# A nanobody against a clostridial XRE-family regulator

The target is an XRE-family transcriptional regulator from Clostridia, possibly a single domain of it.

Target sequence: MNNTLGDKIKHLLFLRSMKQADLVKVSGVSKATISELINNKQKNPSIETIEKIAKALRVSPLYFLEENAVTPLEVAPHLPQHIREFILNSENMDYIVLAHKLKSKNLPVEVMEKIIESYESLIQNKKYANS

Starting nanobody, numbered sequentially: QVQLVESGGGLVQAGGSLRLSCAASESISSIHLMGWFRQAPGPEREFVATISIKGGITYYRNSVKGRFTISRDNAKNTVYLQMNNMKPEDTAVYYCAALKNPGGNPDEYEIYWGQGTQVTVSS

Backbone model:
Amino acid sequence: MNNTLGDKIKHLLFLRSMKQADLVKVSGVSKATISELINNKQKNPSIETIEKIAKALRVSPLYFLEENAVTPLEVAPHLPQHIREFILNSENMDYIVLAHKLKSKNLPVEVMEKIIESYESLIQNKKYANS
Amino acid sequence: QVQLVESGGGLVQAGGSLRLSCAASESISSIHLMGWFRQAPGPEREFVATISIKGGITYYRNSVKGRFTISRDNAKNTVYLQMNNMKPEDTAVYYCAALKNPGGNPDEYEIYWGQGTQVTVSS
């Protein structure tokens, strides 16, 4: 059984010992909107609404956007700031999904690093060839 | 309205095990989430483990993964926390908590808390 968007929000509020009013205050999303989401009356909020809620609850927006995500994607506070910002930015969702897919295929990090180096070498050679 | 009663706390040597129980005053089938939280002197109360009652989905604090297991028995209206390989850092007051599904009232989101049970791990 898949968790609804409202269930995911309620779980995070439970984990954070937060009330709905705290989420309203921190996220800037209206009380009416949060109530509708929590009660599963609104199932397709805007991406901006999802980002505000995700940031307030310190999770990746991917947790709310992935239909099959059943556990939170918490952003650990001890991570470097640029990594936290990367994870919280919805523009980077495709990279996060790709990284997860590569991990699910059991590709070692070293292999991924070599692929990146090969691509960089190709682009560098193309740049010199065209200059 | 939901009353939660914890039991099973006590003193245990490091490496030992304890099982906490949380009995609910009503059927847990009406409860959305239950979980265990703990509070040591100084730090704020922190979650330990949660379980969704309908789906049985569990979630753990990283420091207890592999050592603690949360489970439920719907027939007994009880949630358990099995704590193995305990460490002195697990010493805290452990609280059971429940989140009922608010139904149709958007302003009735409430977390119900037990009174807590002391767990002490001696080195």

All structures and binding effects here are computed, not measured.

## CDR1 and CDR3

The first variant puts phenylalanine in place of the binder's Leu33, which rests against the target's His11 and Phe14, and aspartate in place of Glu108, which has no stable contact. Carrying both, the binder is predicted to bind much like the starting design, which remains the baseline. Phe33 keeps leucine's partners and adds the target's Lys10, so a larger hydrophobic group seems to fit without obvious benefit.

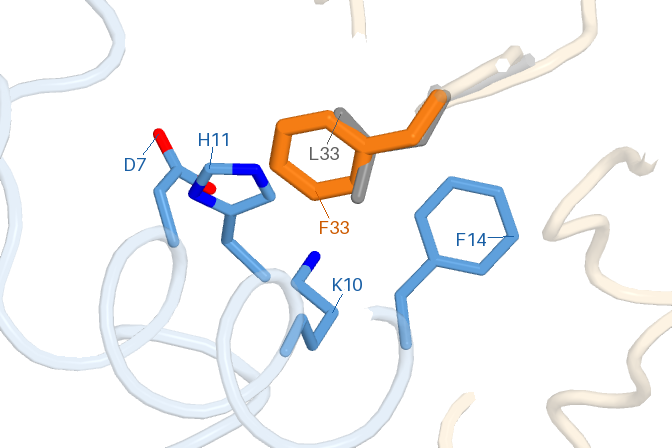
Phenylalanine in place of Leu33 near the target's Lys10, His11 and Phe14, with the old side chain gray, the new one orange and the target blue. Each close-up shows one of several predicted models, with close polar atoms joined by dashes; some don't hold up in repeat predictions, and the text doesn't count them.

Next come glycine in place of Asp107 and serine in place of Tyr109, both in CDR3. The aspartate forms a salt bridge with the target's Lys31, while the tyrosine lies against Leu13 and Lys19 and hydrogen-bonds to the Phe14 backbone. The model says the pair greatly weakens the interface. No reliable bound arrangement emerges, perhaps because the loop loses a charge and a broad packing surface together.

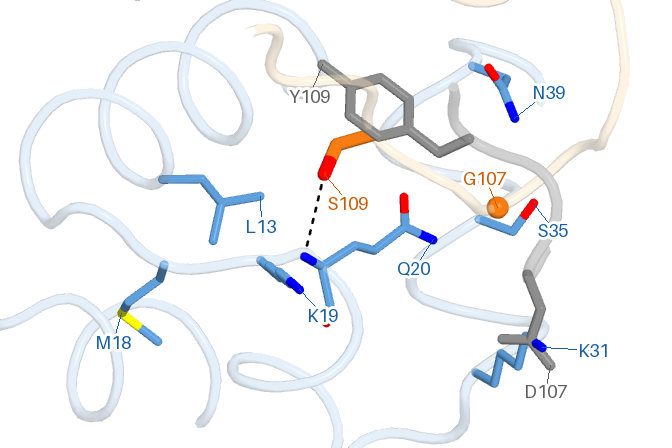
Glycine in place of Asp107 and serine in place of Tyr109, near the target's Leu13, Lys19 and Lys31.

Alanine in place of Leu33 comes with leucine in place of Tyr109, altering two residues that contact the target's Phe14. This variant is predicted to bind less tightly than the baseline. Its placement is uncertain; alanine could leave a gap beside the target's ring, but either mutation may be responsible.

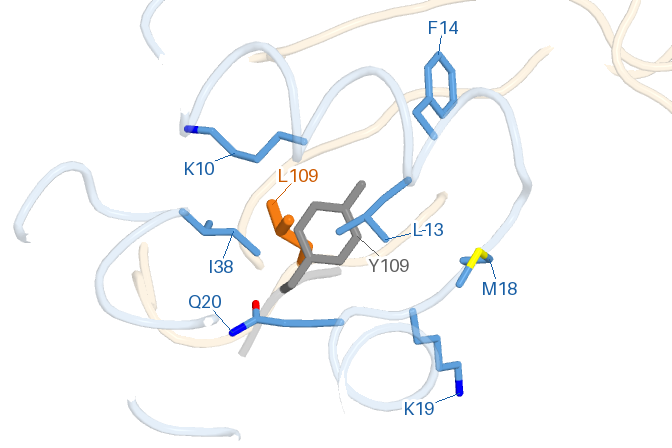
Leucine in place of Tyr109, near the target's Leu13, Phe14 and Lys19.

## CDR2 and CDR3

Valine in place of Thr50 accompanies serine in place of Ala97. Both original residues touch the target's Phe14, and this CDR2 threonine also hydrogen-bonds to its His11. Predicted binding is severely impaired, and the complex cannot be modelled with confidence. Valine has threonine's shape without its hydroxyl, while serine brings a hydroxyl to a nonpolar contact, so either could be a mismatch.

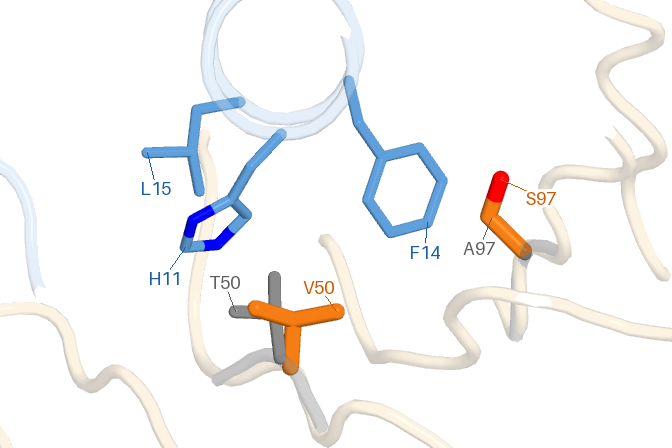
Valine in place of Thr50 and serine in place of Ala97, overlaid on the baseline pose near the target's His11 and Phe14.

Now threonine in place of Ile57, which grazes the target's Val70, joins glutamate in place of Gly103, which has no lasting contact. The computed outcome is positive for binding, and this variant becomes the baseline. Thr57 only skims the target's Met1 and Val70, and Glu103 stays free, so their contacts do not explain the gain. Elsewhere, Tyr109 trades the target's Leu13 for Ile38 and hydrogen-bonds to Lys10 and Gln20, suggesting that CDR3 settles differently. The binder's Tyr59 loses its hydrogen bond to the target's Glu74.

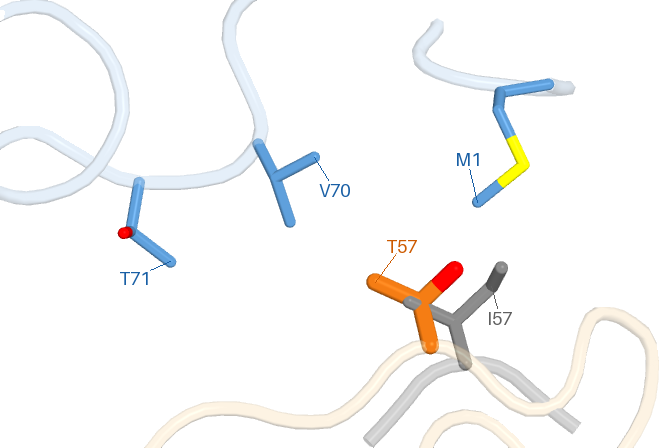
Threonine in place of Ile57, near the target's Met1 and Val70.

The next variant has phenylalanine in place of Leu99, which sits against the target's Lys10 and Phe14, and asparagine in place of Asp107. That aspartate now pairs with the target's Lys41, its backbone hydrogen-bonding to Gln20 and Asn39. With these mutations, the binder is expected to be far weaker than the baseline. No dependable pose is found; crowding at 99 and lost charge at 107 are both plausible causes.

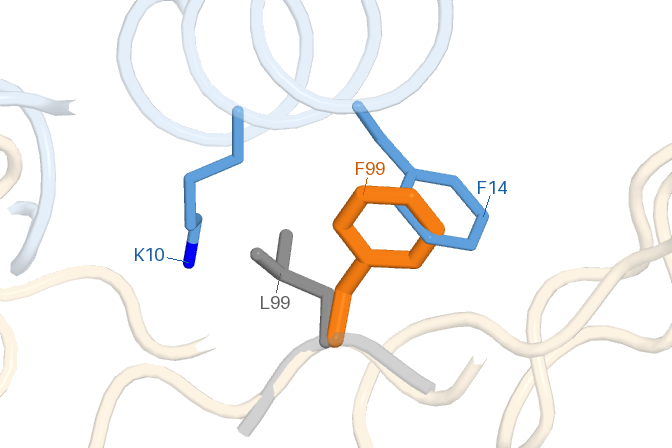
Phenylalanine in place of Leu99, overlaid on the baseline pose near the target's Lys10 and Phe14.

Serine in place of Gly55, a CDR2 residue without a consistent contact, is paired with valine in place of Tyr109, which engages the target's Lys10, Gln20 and Ile38. The model says the interface strengthens, making this the new baseline. Ser55 brushes the target's Asn2. Val109 retains the Lys10 packing and the backbone hydrogen bond to Gln20, and the backbone of the binder's Pro106 gains one to the target's Asn39. The aromatic ring thus appears dispensable here, though the credit cannot be split between the mutations.

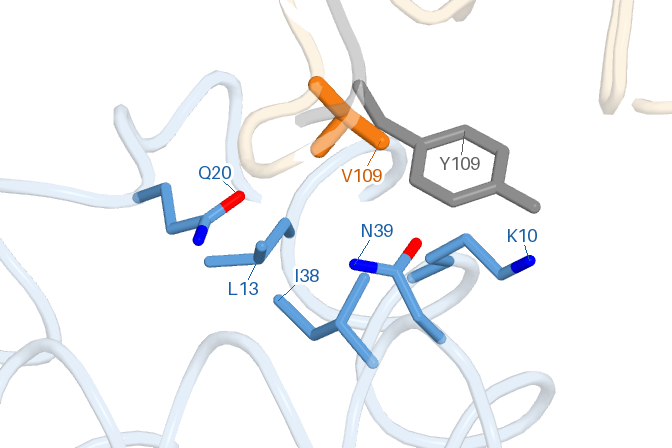
Valine in place of Tyr109, near the target's Lys10, Gln20 and Asn39.

## Around the target's Phe14

Proline in place of Gly35, a CDR1 residue just within reach of the target's Phe14, comes with valine in place of Leu99, which contacts Lys10 and Phe14. This variant is predicted to bind much less tightly than the baseline, and its docking is unresolved. Proline could distort the binder's backbone, and the shorter valine could fall short of the target.

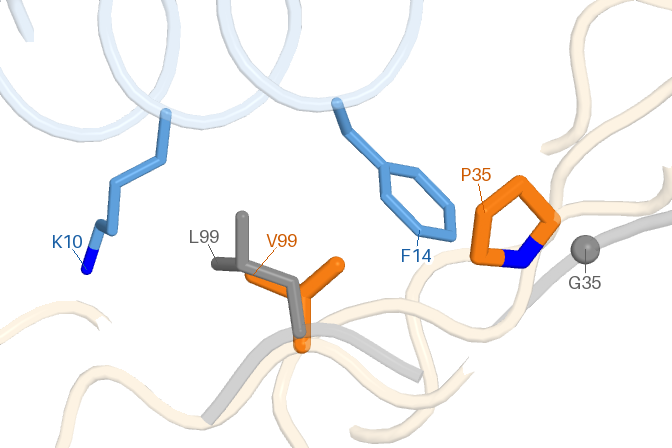
Proline in place of Gly35 and valine in place of Leu99, overlaid on the baseline pose near the target's Lys10 and Phe14.

Lysine in place of Gly35, beside the target's Phe14, is combined with proline in place of Asp107, whose backbone now hydrogen-bonds to the target's Gln20 and Ser35. Predicted binding is badly impaired, with no trustworthy pose. Lysine may bury a charge where there is little room, and proline lacks a backbone NH to donate.

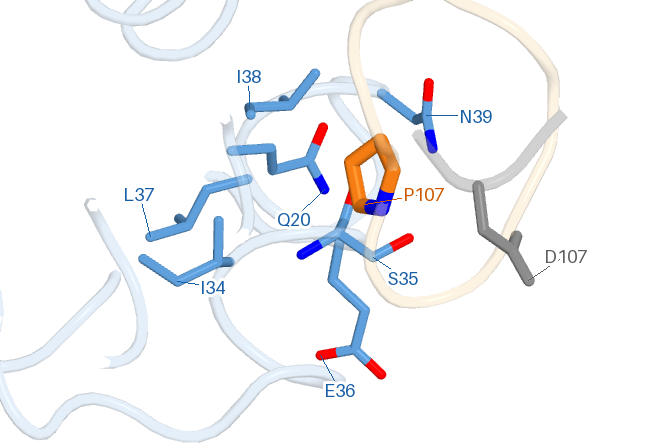
Proline in place of Asp107, overlaid on the baseline pose near the target's Gln20 and Ser35.

Alanine in place of Thr50, the partner of the target's His11, accompanies phenylalanine in place of Leu99; both positions border the target's Phe14. The computed outcome is strongly negative, and the binder's position is uncertain. Alanine cannot make threonine's hydrogen bond. Phe99 again appears in a poor variant, but never on its own.

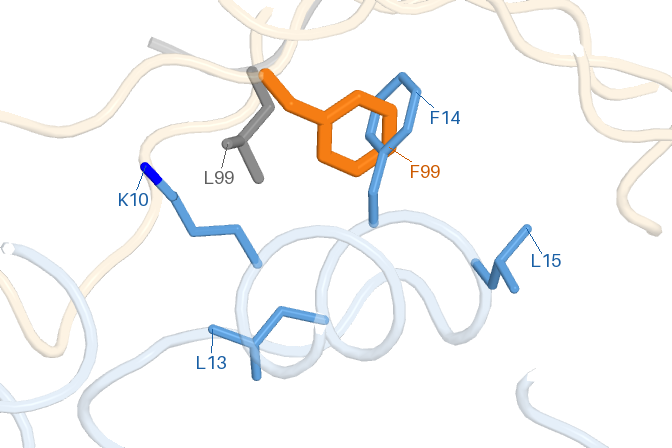
Phenylalanine in place of Leu99, overlaid on the baseline pose near the target's Lys10 and Phe14.

Next are tryptophan in place of Met34, a CDR1 residue in marginal contact with the target's Phe14, and leucine in place of Thr50, which bonds to its His11. Carrying these, the binder is predicted to be much weaker than the baseline. No convincing complex forms in the model, possibly because position 50 loses its hydroxyl while both side chains grow.

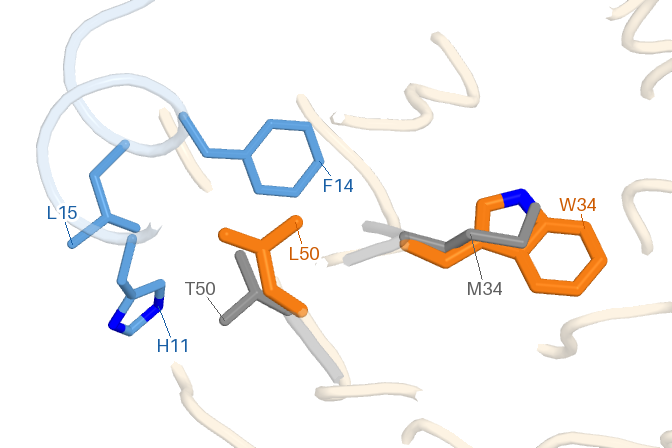
Tryptophan in place of Met34 and leucine in place of Thr50, overlaid on the baseline pose near the target's His11 and Phe14.

## CDR1 and its neighbours

Tyrosine in place of Met34 joins leucine in place of Ser55; the old residues only graze the target's Phe14 and Asn2, respectively. The model says the interface is about as strong as before, so the baseline stands. Tyr34 remains marginal, Leu55 settles against the target's Met1 and Asn3, and the binder's Lys54 gains a salt bridge to the target's Asp7. Extra contacts at this edge apparently add little.

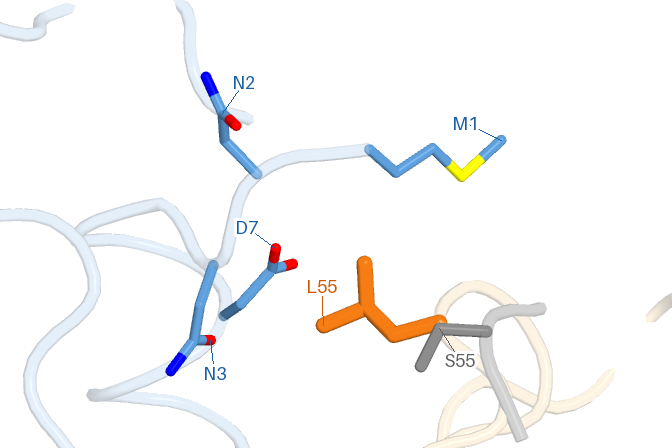
Leucine in place of Ser55, near the target's Met1, Asn3 and Asp7.

Valine in place of Leu33 comes with valine in place of Ile111. Both originals press on the target's Phe14, with the leucine also reaching His11 and the CDR3 isoleucine Ser17. This variant is expected to bind far less tightly than the baseline. Its pose is unreliable, and trimming both side chains plausibly loosens the enclosure around the target's ring.

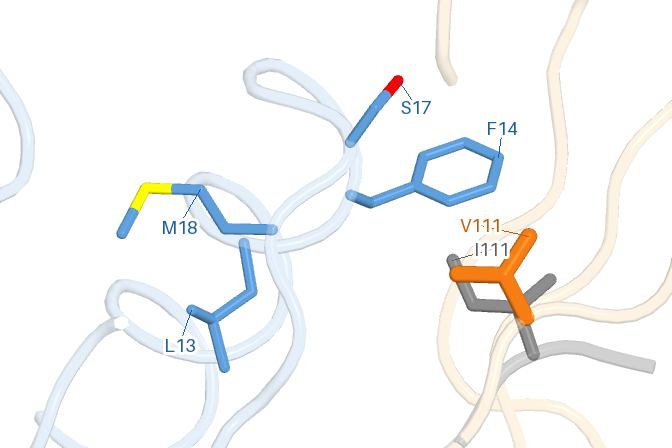
Valine in place of Ile111, near the target's Phe14 and Ser17.

Tyrosine in place of Gly35, at the edge of the target's Phe14, is paired with tryptophan in place of Tyr59, a CDR2 residue lying against the target's His11, Leu15 and Thr71. Predicted binding is heavily impaired, with no credible placement. Either larger side chain could clash, although poor results in every variant that replaces Gly35 hint at little space there.

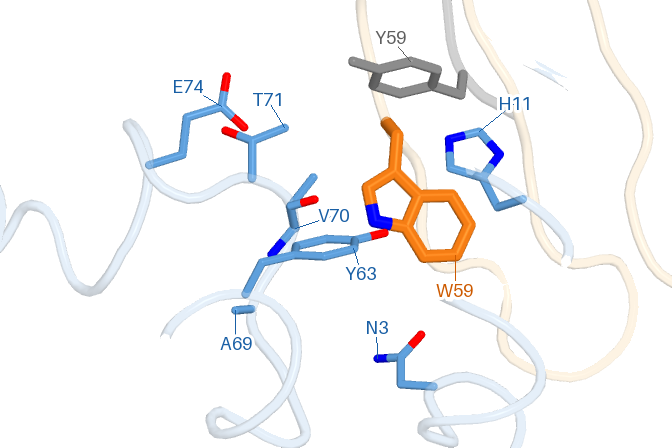
Tryptophan in place of Tyr59, near the target's His11, Thr71 and Glu74.

Tyrosine in place of Met34, near the target's Phe14, now accompanies histidine in place of Thr50, which contacts both Phe14 and His11. The computed outcome is sharply negative. Yet His50 keeps the hydrogen bond to the target's His11, and Tyr34 still only skims Phe14, while the binder's Val109 loses the target's Lys10. Because Tyr34 is tolerated alongside Leu55, histidine is the likelier cause. Position 50 seems to need small size as well as hydrogen bonding.

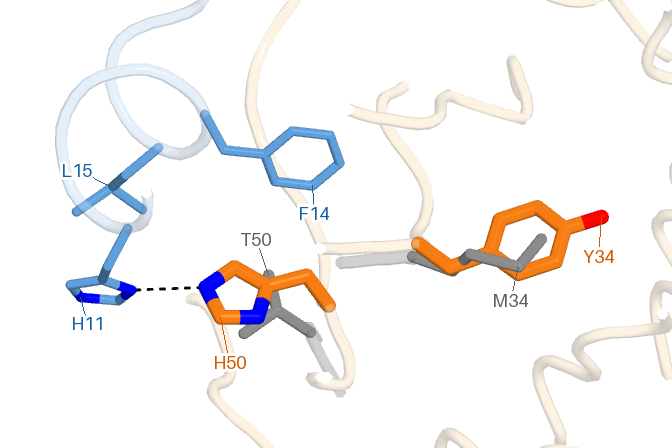
Tyrosine in place of Met34 and histidine in place of Thr50, near the target's His11 and Phe14.

Phenylalanine in place of Leu33 and aspartate in place of Glu108 return on the current baseline. The leucine still contacts the target's His11 and Phe14, but the glutamate now rests on Gln20 and forms a salt bridge with Lys31. With this pair, predicted binding is little changed, and the baseline is kept. Phe33 again adds the target's Lys10, and Asp108 exchanges the salt bridge for a hydrogen bond to Gln20. The binder's Pro106 and Asp107 lose backbone bonds to the target's Asn39 and Gln20, so gains and losses may cancel.

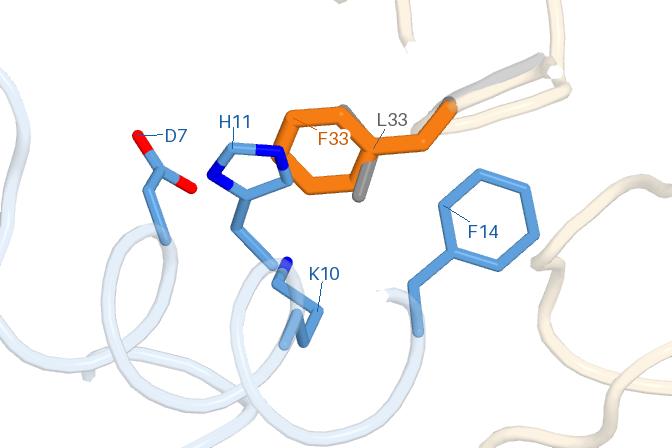
Phenylalanine in place of Leu33, near the target's Lys10, His11 and Phe14.

## The whole interface

The best design carries Ser55, Thr57, Glu103 and Val109. Its interface is modelled with confidence, and it is predicted to bind far better than the starting nanobody.

Final sequence: QVQLVESGGGLVQAGGSLRLSCAASESISSIHLMGWFRQAPGPEREFVATISIKSGTTYYRNSVKGRFTISRDNAKNTVYLQMNNMKPEDTAVYYCAALKNPEGNPDEVEIYWGQGTQVTVSS

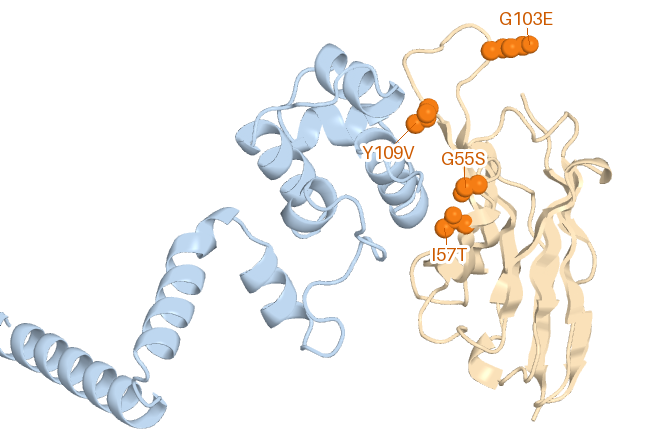
The final complex, with the target pale blue, the binder pale orange and the changed side chains as orange spheres.

The predictions favor a close, mostly hydrophobic enclosure for the target's Phe14, built from the binder's Leu33, Phe37, Ala97, Leu99 and Ile111, with Phe47 and Tyr59 covering the target's neighbouring Leu15. Position 33 accepts leucine or phenylalanine. Position 50 appears to need a small hydrogen-bonding side chain, threonine, facing the target's His11.

In CDR3, the models favor a backbone able to hydrogen-bond to the target's Gln20, Ser35 and Asn39, with Asp107 retained and a compact valine sufficing at 109. The gains come from variants that change peripheral residues and spare the enclosure. Since mutations come in pairs, individual blame is uncertain, but the predictions argue against replacing Gly35, Thr50, Leu99 or Asp107, and against shortening the hydrophobic side chains around the target's Phe14.